The starting design was a 63-residue minibinder of three helices, modelled against an outer membrane protein beta-barrel domain-containing protein from Flavobacteriales.

Target sequence: MKKMTLSIIIITLFYYNSTLAQENKLQLKSTSLGIGLSGLSSDNTDISDTSTAGFTVNLDLSVNLNKHIFSLYLNKDFKFNLYDGREHYNQLNATYGREFELNDWLKLEGHLGLGYFNYSVKNYSTDFKTNKESTIGFPLRVKLIFYTKENFGIGINPNLNLNSLVNTYSVNIVFQHNF

Starting binder sequence: DLAEILEELEEASEEGDDIQVFLLMLEIMEEIIEEGDDDDDDDDIVTETVKSMKSILKARKQR

The two are predicted to dock like this:
Amino acid sequence: MKKMTLSIIIITLFYYNSTLAQENKLQLKSTSLGIGLSGLSSDNTDISDTSTAGFTVNLDLSVNLNKHIFSLYLNKDFKFNLYDGREHYNQLNATYGREFELNDWLKLEGHLGLGYFNYSVKNYSTDFKTNKESTIGFPLRVKLIFYTKENFGIGINPNLNLNSLVNTYSVNIVFQHNF
Amino acid sequence: DLAEILEELEEASEEGDDIQVFLLMLEIMEEIIEEGDDDDDDDDIVTETVKSMKSILKARKQR
């Protein structure tokens, strides 16, 4: 009696798990390339210094599990500087997101996550030493994609990274390919 | 030039497989990074990740 009952329970659980695994397959979703302009927003700088502008390039690779989107997001930011030097900001992020189909050719994506945030500063008027700081960052991203073809679109992508060193933001043009 | 990038990516999306489009995006990103970096002594995780992904994908296509 008990041995037969246990066997039935185990077989039922195995069958149930197989059904769930079949429904929850991870699939390649999309990749995108972004190019834009960036700024800083941080109370770690003086009040008047939140407008440091820059040029940014980024890339994401996304997979989905049903409606859940998981992405790897890379970003490099090249600040325009007013001194003899250079200032770069780097991000490597993992994000979770969702996609909303507004109509047949327009989709909205929202993403949030966490990752590695780093800046690298070199002032050529001092020892040429590179100064680097790193922290954990919290990216927030929105993509509004106009699909010109079933698997290709162009869009607008505002991004924000909240971290303990400096808050950054950007507005990007994005080129997206769906798998 | 944004128009050139758009045209190149759109054509690749129509003609190439999915991996070829991603590889093209990696190549474009790497080119932009090289143009924006004034001194080549900056070893950052983003640039290294782009280079590593390109290398892995090119090796897979050849085999």

The binder's first helix lay against target F152, F175 and H177, and its second crossed a largely hydrophobic face including L33, F55, V57 and L59. An aspartate-rich loop met target K76, R86 and K122, and the third helix reached L74, L92 and Y116. All structures and binding effects described here were predicted, and experiments might show otherwise. Every substitution was in the binder and was made on the parent, the best design up to that point.

I5→V/S13→L/D18→E/F22→D gave a large predicted loss. Binder F22 had packed against target T31, L59 and L61, whereas aspartate reached only T31, and a charge beside those leucines was probably unfavorable. Positions 13 and 18 also lost their hydrogen bonds to target H177, and position 5 left target F175, so the cause could not be isolated.

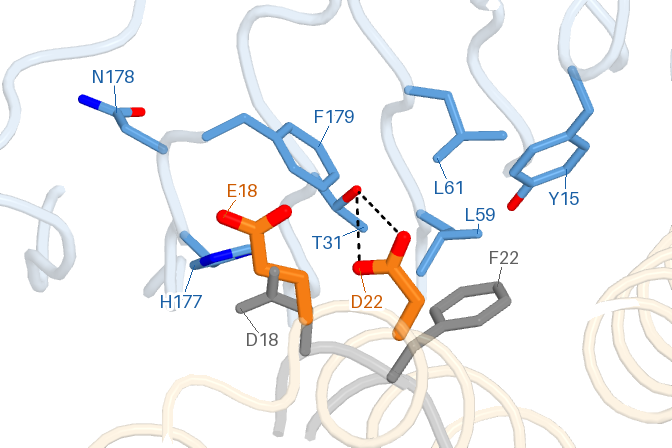
F22→D and D18→E near target T31, L59, L61 and H177, with old side chains gray, new ones orange and target residues blue. Each close-up shows one of several predicted models, with close polar atoms joined by dashes; some don't hold up in repeat predictions, and the text doesn't count them.

With L6→I/G36→M, predicted binding was essentially unchanged. Isoleucine kept target I154 and F175 but lost F152. Methionine packed against target F55 and F78, where glycine had offered almost nothing, yet the pair brought no net benefit.

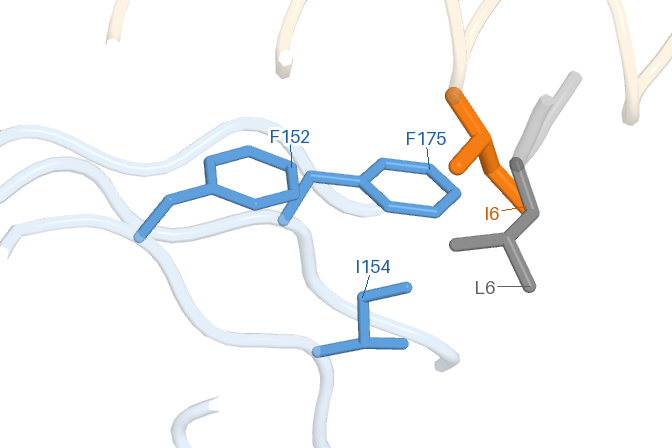
L6→I beside target F152, I154 and F175.

L9→V/E14→R was likewise neutral in the prediction. The shorter valine lost target F175 and only grazed F152, while arginine replaced a salt bridge to target K149 with a like-charge approach. These first-helix contacts apparently contributed little.

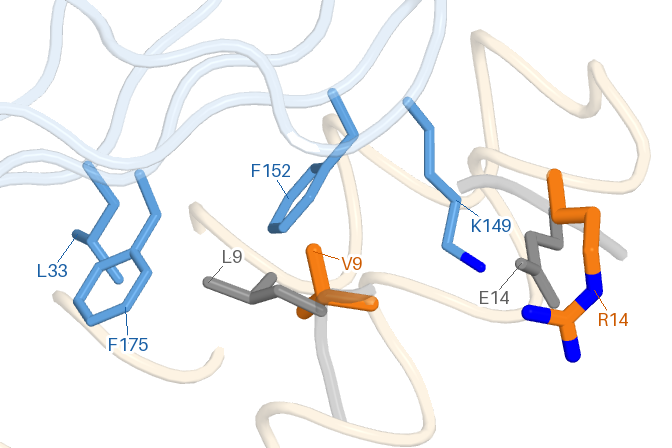
L9→V and E14→R near target K149, F152 and F175.

S13→E/Q62→N produced a predicted gain and became the parent. Glutamate, like serine before it, packed against target F152 and H177 and hydrogen-bonded to the histidine. Position 62 made no lasting contact in either form. Binder D42 gained a salt bridge to target R86 while I5 and L6 lost packing, but the contacts did not clearly explain the gain.

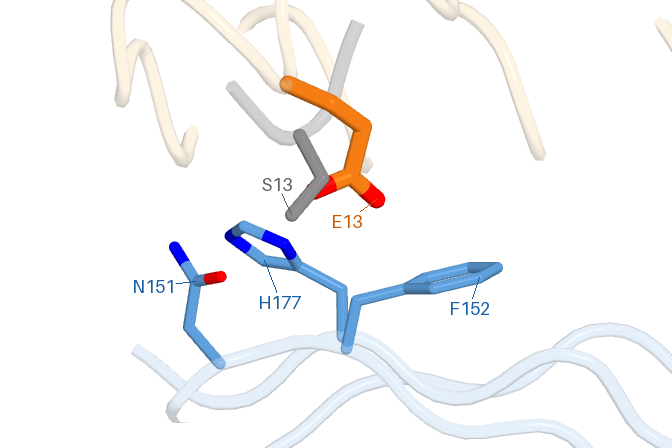
S13→E beside target N151, F152 and H177.

A predicted gain followed from F22→L/M25→Q/G36→F/R63→Q, and all four substitutions were carried forward. Leucine preserved the packing on target T31, L59 and L61. Glutamine 25 kept methionine's contacts with target T31, S32 and L33, and its amide added hydrogen bonds to T31 and the backbone of F175. Phenylalanine 36 extended the second helix's packing against target F55 and F78, while position 63 stayed out of contact. The new bonds and aromatic packing were both plausible contributors.

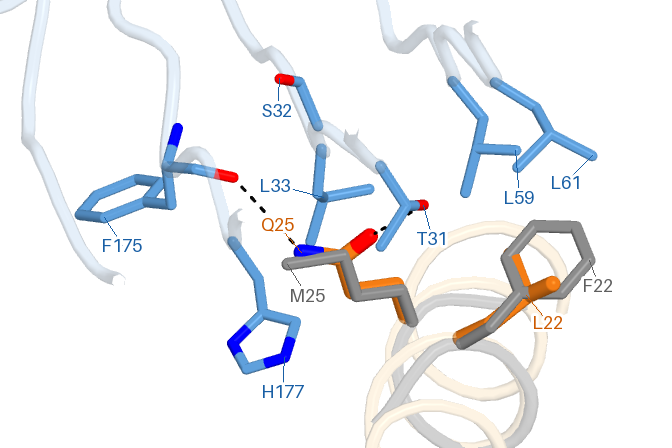
M25→Q and F22→L near target T31, L33, L59, L61 and F175.

D18→H/E30→K led to a predicted loss. Histidine retained aspartate's hydrogen bond to target H177 and its packing on F179, and position 30 had no stable contact before or after. Binder E13, however, lost its bond to H177. Removing negative charge near that histidine may have mattered.

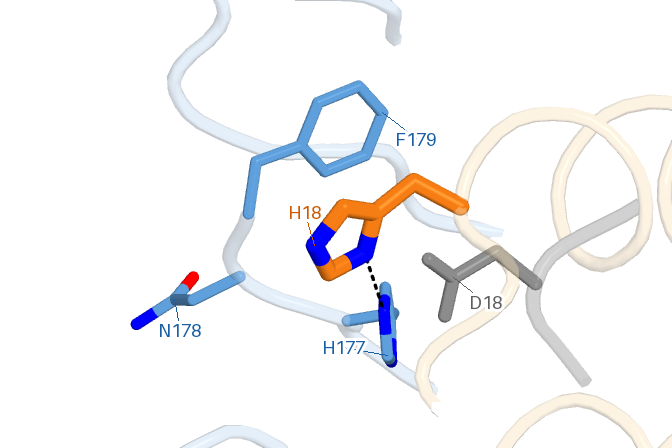
D18→H beside target H177, N178 and F179.

S52→E/I56→A left predicted binding about level, and the parent was retained. Neither third-helix position held the target steadily before or after. A new salt bridge between binder D42 and target K132 brought no evident advantage.

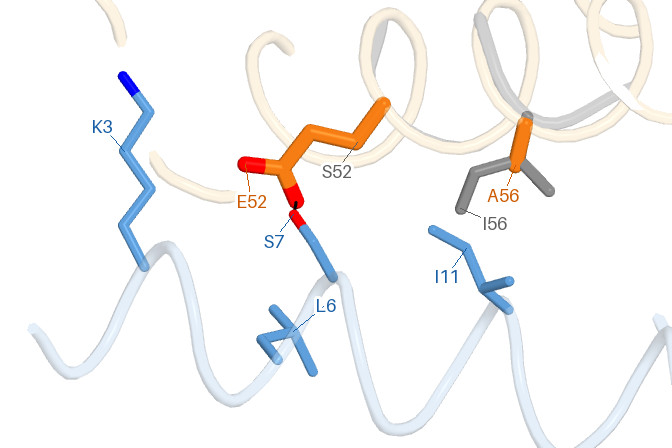
S52→E and I56→A near target K3, L6, S7 and I11, with the old binder laid onto the new pose.

The outcome of L9→A/D18→H was a predicted loss. Position 9 was already out of steady contact, and histidine again kept target H177 and F179, so the contacts offered no explanation. The recurrence of D18→H in a loss nevertheless suggested a preference for aspartate.

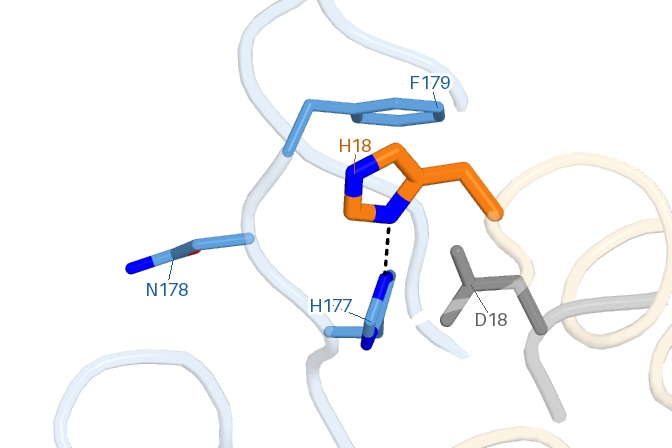
D18→H with target H177, N178 and F179.

L22→I/I45→L also incurred a predicted loss. Position 45 kept target L92 and Y116, but isoleucine 22 exchanged target L59 for F179, and binder E13 and D18 both lost their hydrogen bonds to H177. Branching close to the backbone may have altered how the second helix sat.

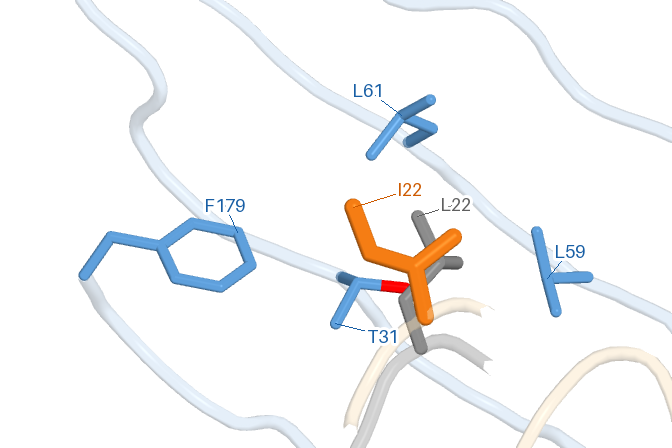
L22→I among target T31, L59, L61 and F179.

I28→Y/D40→S made no appreciable difference to the prediction. Tyrosine packed on target L33 as isoleucine had, while serine gave up a salt bridge to target K122. Position 28 thus seemed to have room for a ring, and that salt bridge seemed dispensable.

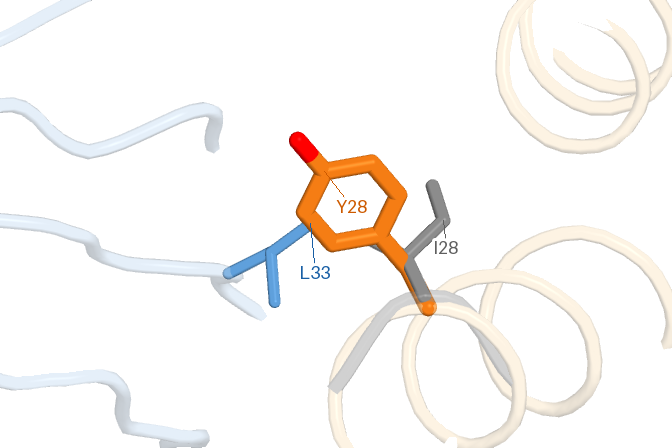
I28→Y beside target L33.

For Q25→M/V46→F, the predicted loss was large. Methionine kept the packing at position 25 but lacked the hydrogen bonds to target T31 and F175. Valine 46 had touched target N75 and N90; phenylalanine also reached L74 and K76, while binder M29 lost L74. The ring may have crowded this region, although the two substitutions were not separated.

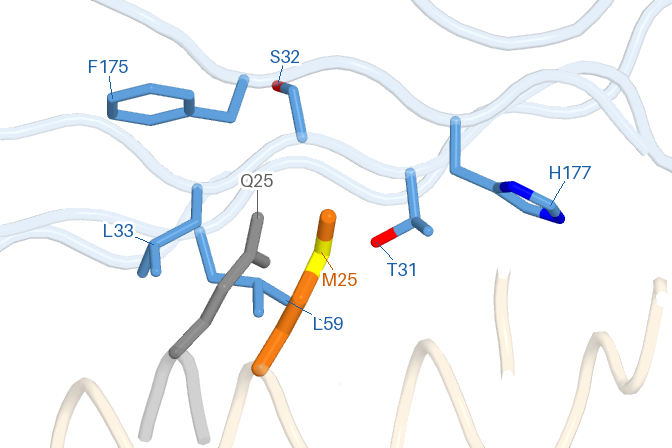
Q25→M near target T31, S32, L33 and F175.

D18→L/I32→V brought a large predicted loss. Valine still met target F55 and V57. Leucine kept target F179 but could not hydrogen-bond to H177, and binder Q25 traded its bond to the F175 backbone for one to H177. Disruption of this polar cluster was a likely cause, though the smaller valine could have contributed.

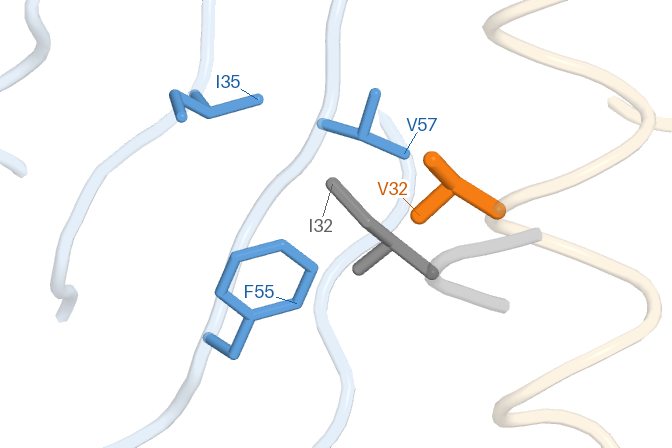
I32→V near target I35, F55 and V57.

Q25→R/L26→W/D44→L/T49→E resulted in a large predicted loss. The binder could not be placed reliably, so its new contacts were unknown. In the parent these positions had met target T31, L59, K76 and L74, respectively. Added charge and bulk along a largely hydrophobic face may have been difficult to accommodate.

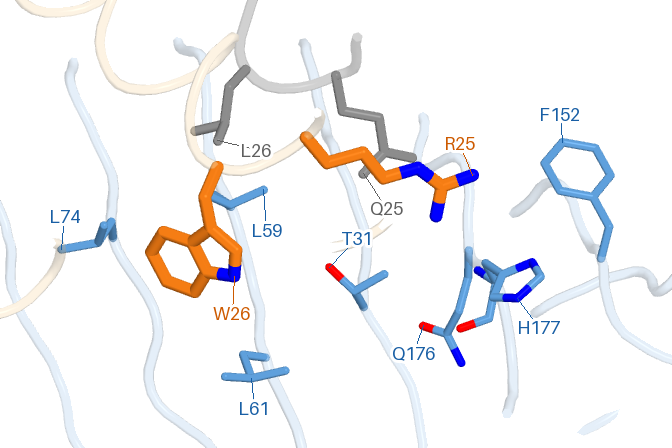
Q25→R and L26→W near target T31, L59, L61 and H177.

Predicted binding suffered a large loss with E13→S/D18→I. Serine still hydrogen-bonded to target H177 and added a backbone bond to N151, but no longer packed on F152. Isoleucine lay against target L28 and F179 without bonding to H177. Both acidic groups beside that histidine were gone, and the added hydrophobic contact apparently did not compensate.

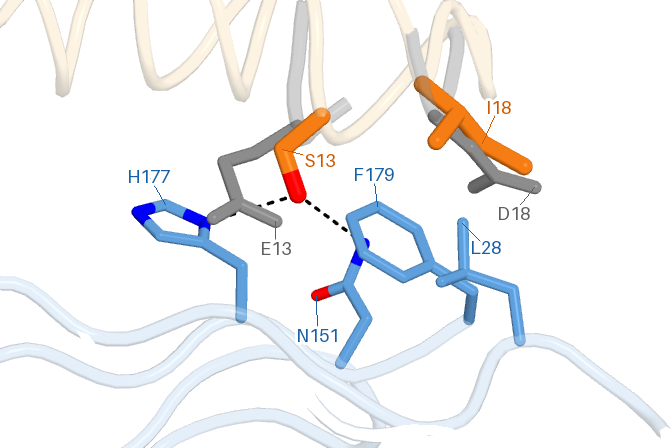
E13→S and D18→I near target L28, N151, H177 and F179, with the old binder laid onto the new pose.

Q25→L/D44→Y scarcely changed predicted binding. Leucine kept only target L33, losing glutamine's hydrogen bonds, and tyrosine gave up target K76 and N90. Binder D42 took over the salt bridge to K76, suggesting redundancy in the acidic loop. The Q25 bonds were evidently not essential, which made V46→F the stronger suspect in the Q25→M/V46→F design.

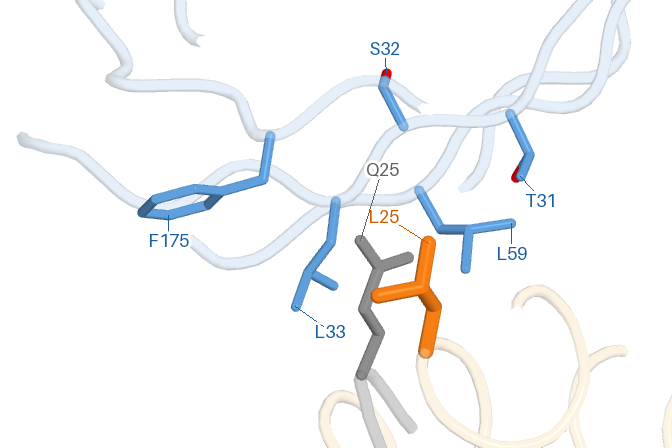
Q25→L near target T31, S32, L33 and F175.

A large predicted loss accompanied E13→Y/M29→V/I33→P/D44→T. Methionine 29 had packed across target V57, N58, L59 and L74, whereas valine only brushed the surface. Proline kept target K76 and F78 but probably strained the second helix. Tyrosine lost the hydrogen bond to target H177 and threonine the salt bridge to K76, leaving several possible causes.

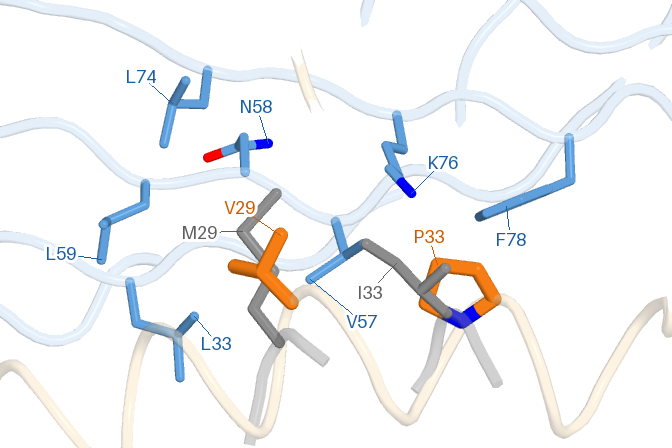
M29→V and I33→P near target V57, L59, L74, K76 and F78.

D18→W/D44→Y/I45→W/V46→Y caused a large predicted loss. The binder shifted on the target, with tryptophan 18 losing the bond to target H177 and tyrosine 44 losing K76 and N90. Tryptophan 45 exchanged target L92 for N90, and tyrosine 46 spread onto L74 and K76, as phenylalanine had. The combined aromatic bulk may have displaced the binder.

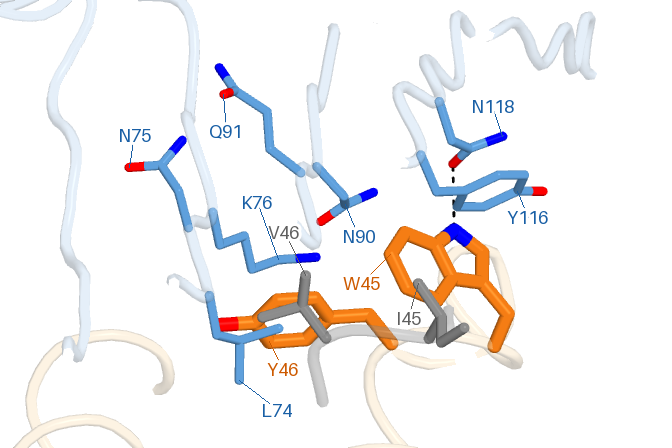
V46→Y and I45→W near target L74, K76, N90 and Y116.

The best design overall therefore carried S13→E/F22→L/M25→Q/G36→F/Q62→N/R63→Q. It showed a predicted gain over the starting design and a confidently modelled interface.

Final binder sequence: DLAEILEELEEAEEEGDDIQVLLLQLEIMEEIIEEFDDDDDDDDIVTETVKSMKSILKARKNQ

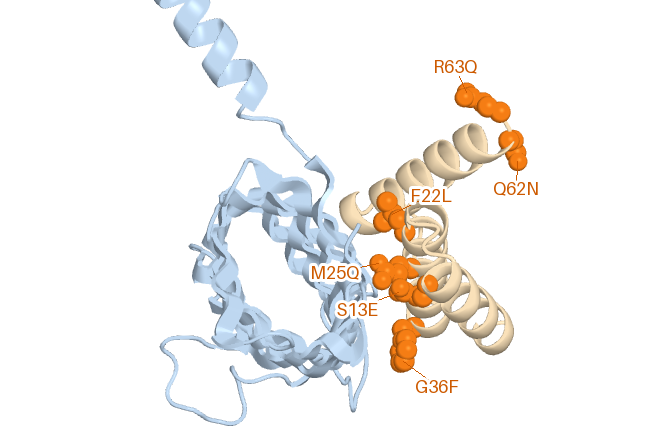
The final complex, with the target pale blue, the binder pale orange and side chains that differ from the start as orange spheres.

Taken together, the predictions favored a continuous hydrophobic face on the binder's second helix: leucine 22 and 26 against target L59, a long methionine 29 spanning V57 to L74, and isoleucine 32, isoleucine 33 and phenylalanine 36 over F55 and F78. At one end they favored acidic side chains at binder positions 13 and 18, hydrogen-bonded to target H177. Every design replacing D18 showed a predicted loss, although each carried other substitutions too. Glutamine suited position 25, with leucine tolerated in one pairing. At the other end they favored compact aliphatic side chains at 45 and 46, against target L92 and N90, while individual loop salt bridges and the early first-helix contacts appeared replaceable. On this evidence, the features to avoid were hydrophobic residues at binder position 18, charge or beta-branching at 22, a shortened side chain at 29, proline within the second helix and aromatic rings at 46.